The target is ribonuclease P protein component 4 from Methanocella, with this sequence: MKGKSKKGRDQRSFNVDLANQRIERLFEMAAEVYPERPDLADRYVDIARRISMRHRVSIPRELKRNVCKDCYAYLRPGSNARVRADGHNVVITCLKCGGVRRYPYK

The starting binder is a nanobody: QVQLVESGGGLVQAGGSLRLSCAASGITLSGSRNGWYRQAPGKERELVAGIGAFTGYTYYADSVKGRFTISRDNAKNTVYLQMNSLKPEDTAVYYCAASDFSIGYKKYWGQGTQVTVSS

In silico complex, binder last:
Amino acid sequence: MKGKSKKGRDQRSFNVDLANQRIERLFEMAAEVYPERPDLADRYVDIARRISMRHRVSIPRELKRNVCKDCYAYLRPGSNARVRADGHNVVITCLKCGGVRRYPYK
Amino acid sequence: QVQLVESGGGLVQAGGSLRLSCAASGITLSGSRNGWYRQAPGKERELVAGIGAFTGYTYYADSVKGRFTISRDNAKNTVYLQMNSLKPEDTAVYYCAASDFSIGYKKYWGQGTQVTVSS
Repeated sequence: MKGKSKKGRDQRSFNVDLANQRIERLFEMAAEVYPERPDLADRYVDIARRISMRHRVSIPRELKRNVCKDCYAYLRPGSNARVRADGHNVVITCLKCGGVRRYPYK
Repeated sequence: QVQLVESGGGLVQAGGSLRLSCAASGITLSGSRNGWYRQAPGKERELVAGIGAFTGYTYYADSVKGRFTISRDNAKNTVYLQMNSLKPEDTAVYYCAASDFSIGYKKYWGQGTQVTVSS
């Protein structure tokens, strides 16, 4: 009989939990260092993206808005990102590369 | 106005237990990342335990794993740190923090509560 053992599935669930913890922590670290070291903030987000891809764990929707989908910079509204509302969407413009993304209100 | 108010610190003998509380007003803790930090004299402030904003997963520093437990009561808008098997090395001022990832990221801190573990 050849399939994932119960231990193997428990290990995968633990690895997903750990990946989620690391991703959120990296975004927190990026937010905190951004004023002094925006290059380090970009690096933290890059690491979080790699963890997300490696473990196939989604970055929370609320945090995806802090990453430019074109140049992958960490986005801080009011600094390197402009945030505007149009009737039904939040519109985020990356001021580094000009990328624009629209997100529906909730 | 966001306020975080810690309570439950004090003097305890090694091997003993304490439960810290952090009551929040002006912010809903379940929508933010919650953490307990500590700072011992001559040391940098360190994250001891945390609850994630979006996933709810918990984090513990290696030095406290198995001894400390973070929890949150959403109805009371309060986060707790249960500290068991306390050691003199756990002596520090303990701070509650809440991190809000909404537009204009902000982190809020309590005033701290002293924990002293005597040997």

Residues are numbered sequentially along each chain, not by an antibody scheme. The site centres on a target helix bearing the acidic Asp17, Glu24, Glu28 and Glu32. From the binder's CDR1, Arg33 forms salt bridges with Glu24 and Glu28. In CDR2, Tyr57 lies against the target's Asp17, Asn20 and Gln21, while Phe54 reaches Pro60, Glu62 and Leu63. CDR3 sets Phe101 against Glu24, Glu28 and Leu63, Ile103 against Pro77 and Val83, and Tyr105 against Ala31 and Glu32, and its Lys107 pairs with Glu28 and Glu32. All structures and outcomes here are computed rather than measured, so real binding may differ.

The first step makes the change F101L, which ranks lower than the starting design. Leucine keeps the phenylalanine's contact with the target's Glu28 and Leu63 and adds a backbone hydrogen bond to Asn66, but it no longer rests against Glu24. The binder's Thr58 also loses its backbone hydrogen bond to Gln21. These losses may outweigh the gain, and the start remains the running best.

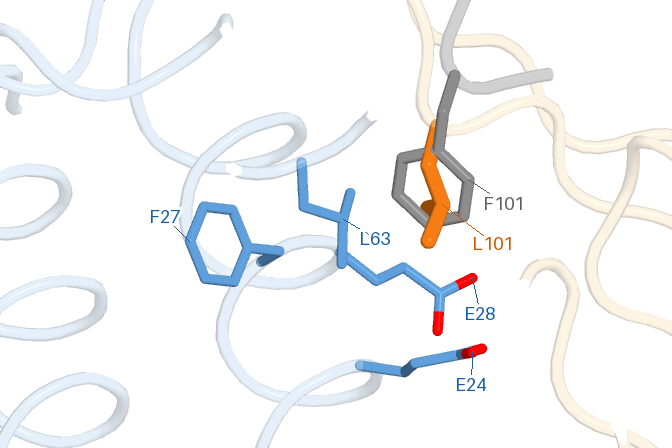
F101L, with the old side chain in gray, the new one in orange, and target residues Glu24, Phe27, Glu28 and Leu63 in blue. In every panel, a dashed line is a polar contact in that particular model; some don't hold up in repeat predictions, and the text doesn't count them.

Next comes R33H, and predicted binding is weaker. Histidine still touches the target's Glu28, but arginine's salt bridges to Glu24 and Glu28 disappear, and the binder's Tyr105 lets go of Glu32. A shorter, mostly neutral side chain is probably a poor partner for these acids, even though the binder's Thr55 gains hydrogen bonds to Glu24.

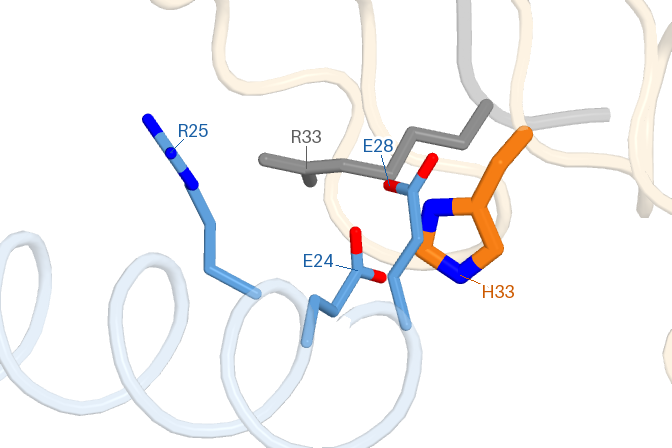
R33H beside the target's Glu24, Arg25 and Glu28.

Together, Y57R and S99H score far below the running best. Tyr57 had hydrogen bonded to the target's Asp17, and Ser99 to Glu28. The variant cannot be placed reliably on the target, so there are no new contacts to read, and neither change can be singled out.

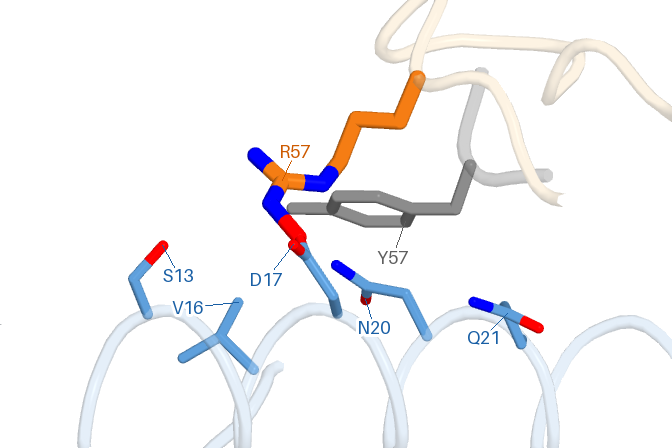
Y57R with the target's Asp17, Asn20 and Gln21.

The combination of G52S, Y57S and F101L ranks higher and becomes the running best. Ser52 hydrogen bonds to the target's Glu24, which glycine only grazed, although the binder's Phe54 loses its backbone bond there. Ser57 keeps a hydrogen bond to Asp17 without tyrosine's bulk. Leu101 now retains contact with Glu24, Glu28 and Leu63, the backbones of both Leu101 and Ile103 bond to the target's Asn66, and Ile103 reaches the target's Ile92. Since F101L alone ranked lower, its effect may depend on its companions, or they may simply outweigh it.

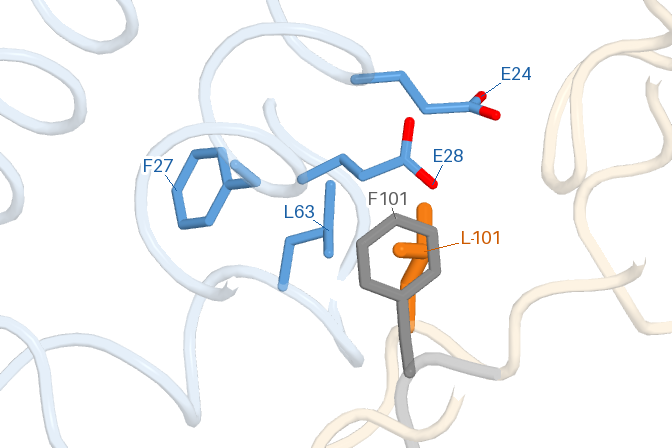
F101L among the target's Glu24, Phe27, Glu28 and Leu63.

On this new background, Y59K with K107F ranks far worse. The binder's Tyr59 had leaned on the target's Gln21, and Lys107 had formed salt bridges with Glu28 and Glu32. Removing a positive charge beside those acids is a plausible cause, but the changes come together and the modelled complex is too uncertain to confirm it.

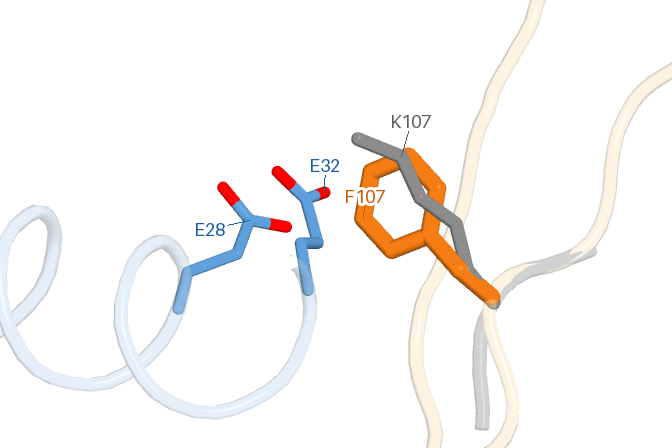
K107F, overlaid on the earlier design's pose, near the target's Glu28 and Glu32.

Pairing Y59L with S102N is expected to hurt. Leucine preserves the contact with the target's Gln21, and Asn102 settles against Glu62, whereas serine only brushed Asn66. No substantial interaction is lost, so the contacts do not explain the drop.

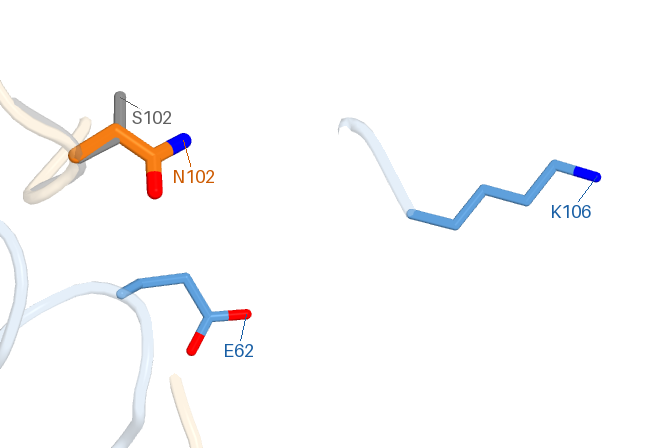
S102N with the target's Glu62 and Lys106.

With T55W, S57G and S102V, predicted binding is much weaker. Threonine had rested on the target's Asn20, while tryptophan hydrogen bonds to it and spreads over Ile23, Glu24 and Pro60. Val102 meets the target's Glu62, but Gly57 gives up the hydrogen bond to Asp17. That loss, a more flexible CDR2 or the added bulk could each contribute. Touching more of the target does not guarantee a better rank.

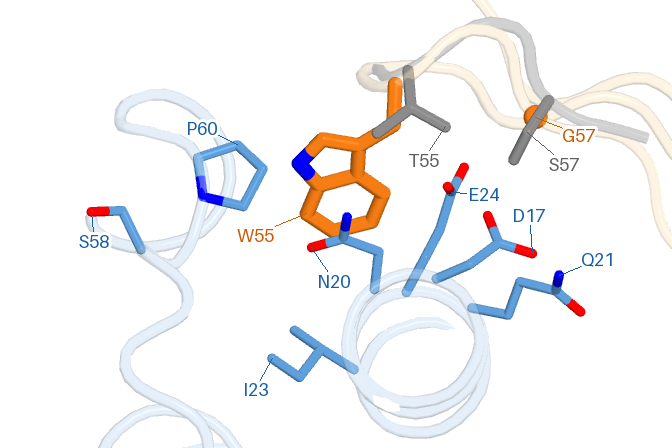
T55W and S57G facing the target's Asp17, Asn20, Ile23, Glu24 and Pro60.

S102T on its own ranks about level with the running best. Threonine keeps serine's hydroxyl and adds a methyl group, and it comes to lie against the target's Glu62. The extra contact brings no evident benefit, so serine stays.

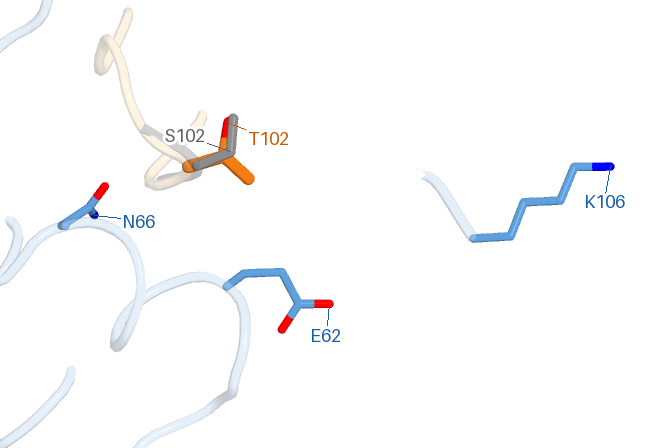
S102T near the target's Glu62, Asn66 and Lys106.

A53Q scores above the running best and is carried forward. Like alanine, glutamine hydrogen bonds to the target's Glu24 through its backbone. Elsewhere, the binder's Ser99 and Tyr105 lose their contacts with Glu28. The contacts offer no clear reason for the gain, though an effect on the shape of CDR2 is possible.

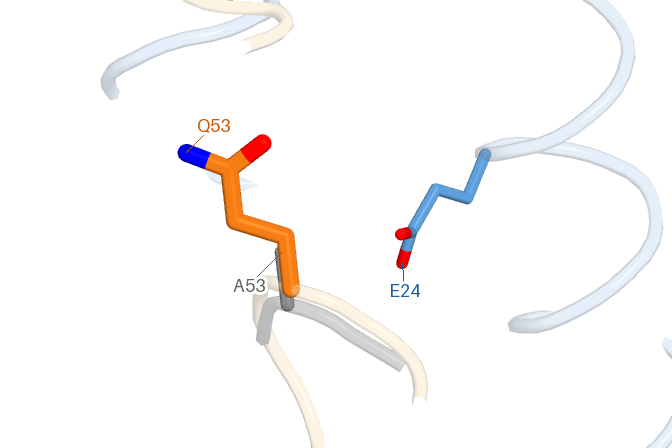
A53Q next to the target's Glu24.

The next step joins S57R to Y105Q and ranks lower. Arg57 turns the hydrogen bond with the target's Asp17 into a salt bridge. Gln105, however, only skims Ala31, where tyrosine had covered Ala31 and Glu32 and hydrogen bonded to the latter. CDR3 gains a backbone bond to the target's Arg76 but loses those to Asn66, and its Lys107 nears the target's like-charged Arg25. This disturbance may cost more than the salt bridge returns.

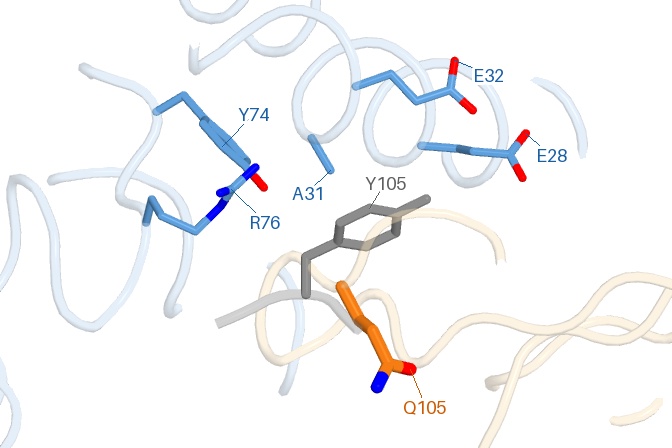
Y105Q with the target's Glu28, Ala31, Glu32, Tyr74 and Arg76.

Making Q53S, S57Y and I103S at once is expected to hurt greatly. Ile103 had nestled against the target's Pro77 and Ile92, a nonpolar patch that a small, polar serine should suit poorly. However, the other changes alter residues bonded to the target's Glu24 and Asp17, and no dependable binding arrangement emerges, so the cause stays open.

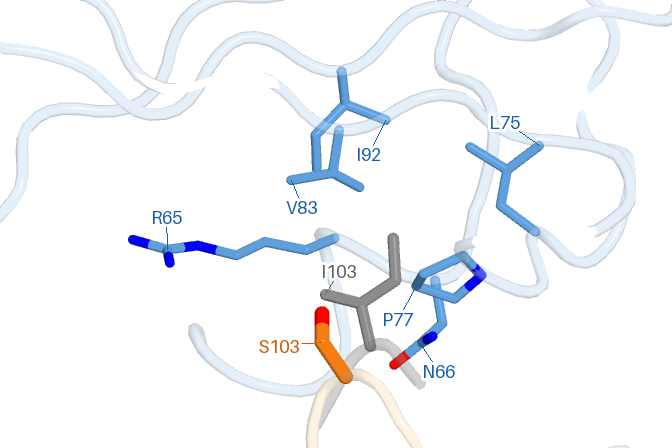
I103S amid the target's Asn66, Pro77, Val83 and Ile92.

A variant carrying L101P, I103R and G104R ranks far lower. Its position on the target is uncertain, leaving only the old contacts as clues. Proline restricts the backbone and removes its amide hydrogen where Leu101 had bonded to the target's Asn66. The arginines bring bulk and charge to positions that faced the target's nonpolar Pro77. Any of these could unseat CDR3.

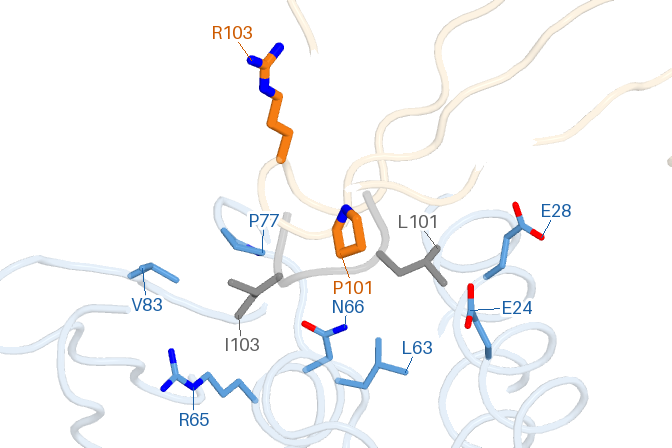
L101P and I103R, overlaid on the earlier design's pose, with the target's Glu24, Glu28, Asn66 and Pro77.

The single change S102Y scores far below the running best. Serine had scarcely reached the target's Glu62 and Asn66, whereas tyrosine presses against Glu62 and Arg65 and hydrogen bonds to Arg65. These added contacts do not account for the result. Because threonine was tolerated here, a reasonable inference is that the position accommodates small side chains more easily than a large ring.

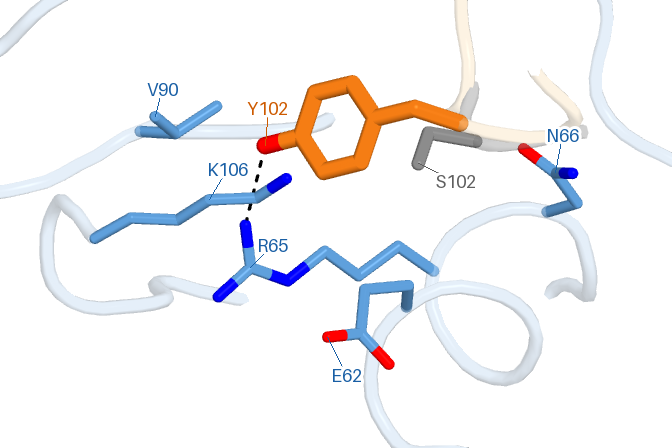
S102Y beside the target's Glu62, Arg65 and Asn66.

With S52G and Y59F, predicted binding is stronger, and both enter the running best. Ser52 by now makes only marginal contact with the target's Glu24, as does the restored glycine. Phe59 touches Gln21 more lightly than tyrosine did. The new interaction lies nearby, where the backbone of the binder's Thr55 hydrogen bonds to Glu24. CDR2 may be settling more favorably, though neither change can be credited alone.

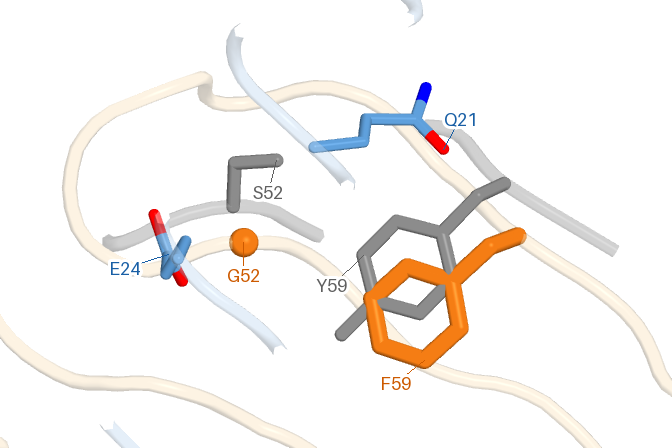
S52G and Y59F with the target's Gln21 and Glu24.

T55G follows and ranks much worse. Besides its backbone bond to the target's Glu24, threonine had lain against Asn20 and Gln21. Glycine has no side chain to do so and makes a loop more flexible, which may be why the variant finds no convincing position on the target.

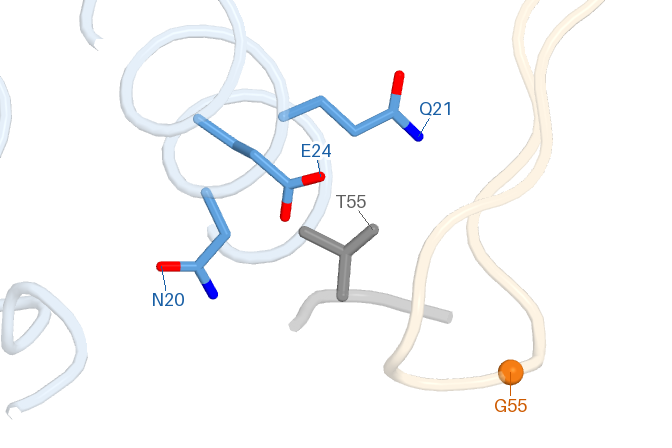
T55G, overlaid on the earlier design's pose, near the target's Asn20, Gln21 and Glu24.

Combining R33K, S57N and L101F makes predicted binding far weaker. Lysine keeps the salt bridge to the target's Glu28 but not to Glu24, suggesting that arginine's broad charged group spans these acids better. Asn57 loses the hydrogen bond to Asp17. With Phe101 back, CDR3 lacks its backbone bonds to Asn66, and the binder's Ile103 leaves Ile92. All three loops give something up, so the blame cannot be assigned to one change.

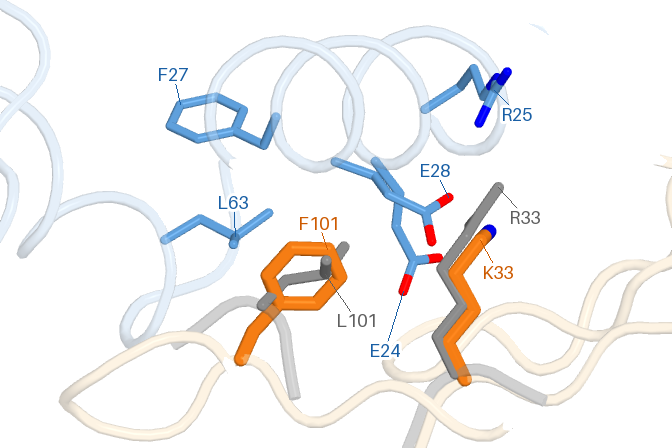
L101F and R33K among the target's Glu24, Arg25, Phe27, Glu28 and Leu63.

Y105E ranks far below the running best. Tyrosine's contacts with the target's Ala31 and Glu32 vanish, and glutamate forms no lasting ones of its own, probably in part because the acidic surface repels it. The effect spreads, as the binder's backbone bonds from Thr55 to Glu24 and from Leu101 and Ile103 to Asn66 are lost. The Asn66 bonds also disappeared in the variant with Gln105, which suggests that the ring helps position CDR3.

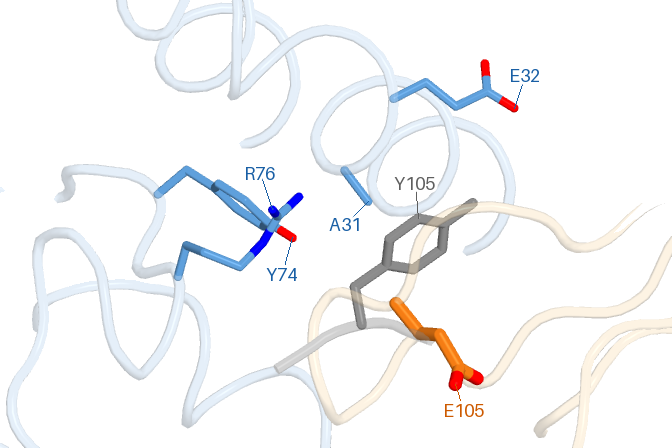
Y105E with the target's Ala31, Glu32, Tyr74 and Arg76.

The overall best design carries A53Q, Y57S, Y59F and F101L, with position 52 back at glycine. It ranks far above the start, and its interface is predicted with confidence. Its sequence is: QVQLVESGGGLVQAGGSLRLSCAASGITLSGSRNGWYRQAPGKERELVAGIGQFTGSTFYADSVKGRFTISRDNAKNTVYLQMNSLKPEDTAVYYCAASDLSIGYKKYWGQGTQVTVSS

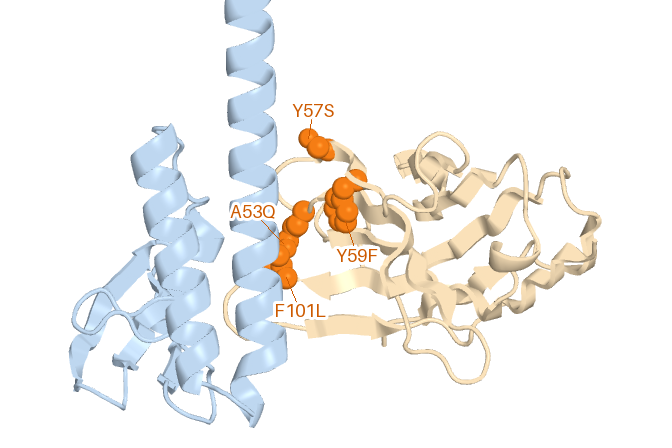
The whole final complex, with the target in pale blue, the binder in pale orange and the side chains that differ from the start as orange spheres.

Against this target, the predictions favor a binder that meets the acidic helix with positive charge: arginine at position 33 to span the target's Glu24 and Glu28, and lysine at 107 for Glu28 and Glu32. In CDR2, they favor Gln53, Phe54 and Thr55 offering their backbones to Glu24, with the phenylalanine covering the target's Pro60 and Leu63 and the threonine against Asn20 and Gln21. A small hydrogen-bonding serine at 57 serves Asp17. In CDR3, they favor the nonpolar Leu101 and Ile103, whose backbones bond to the target's Asn66 while the isoleucine covers Pro77, Val83 and Ile92, and a tyrosine at 105 over Ala31 and Glu32. Support for the binder's Ser57, Phe59, Leu101, Ile103 and Lys107 comes from combined changes and is less certain.

The predictions disfavor histidine at binder position 33, glycine at 55, a large ring at 102 and an acid at 105. They also give little reward for simply adding contact, and prefer designs that preserve the charge pairing along the helix and the backbone hydrogen bonds to the target's Glu24 and Asn66.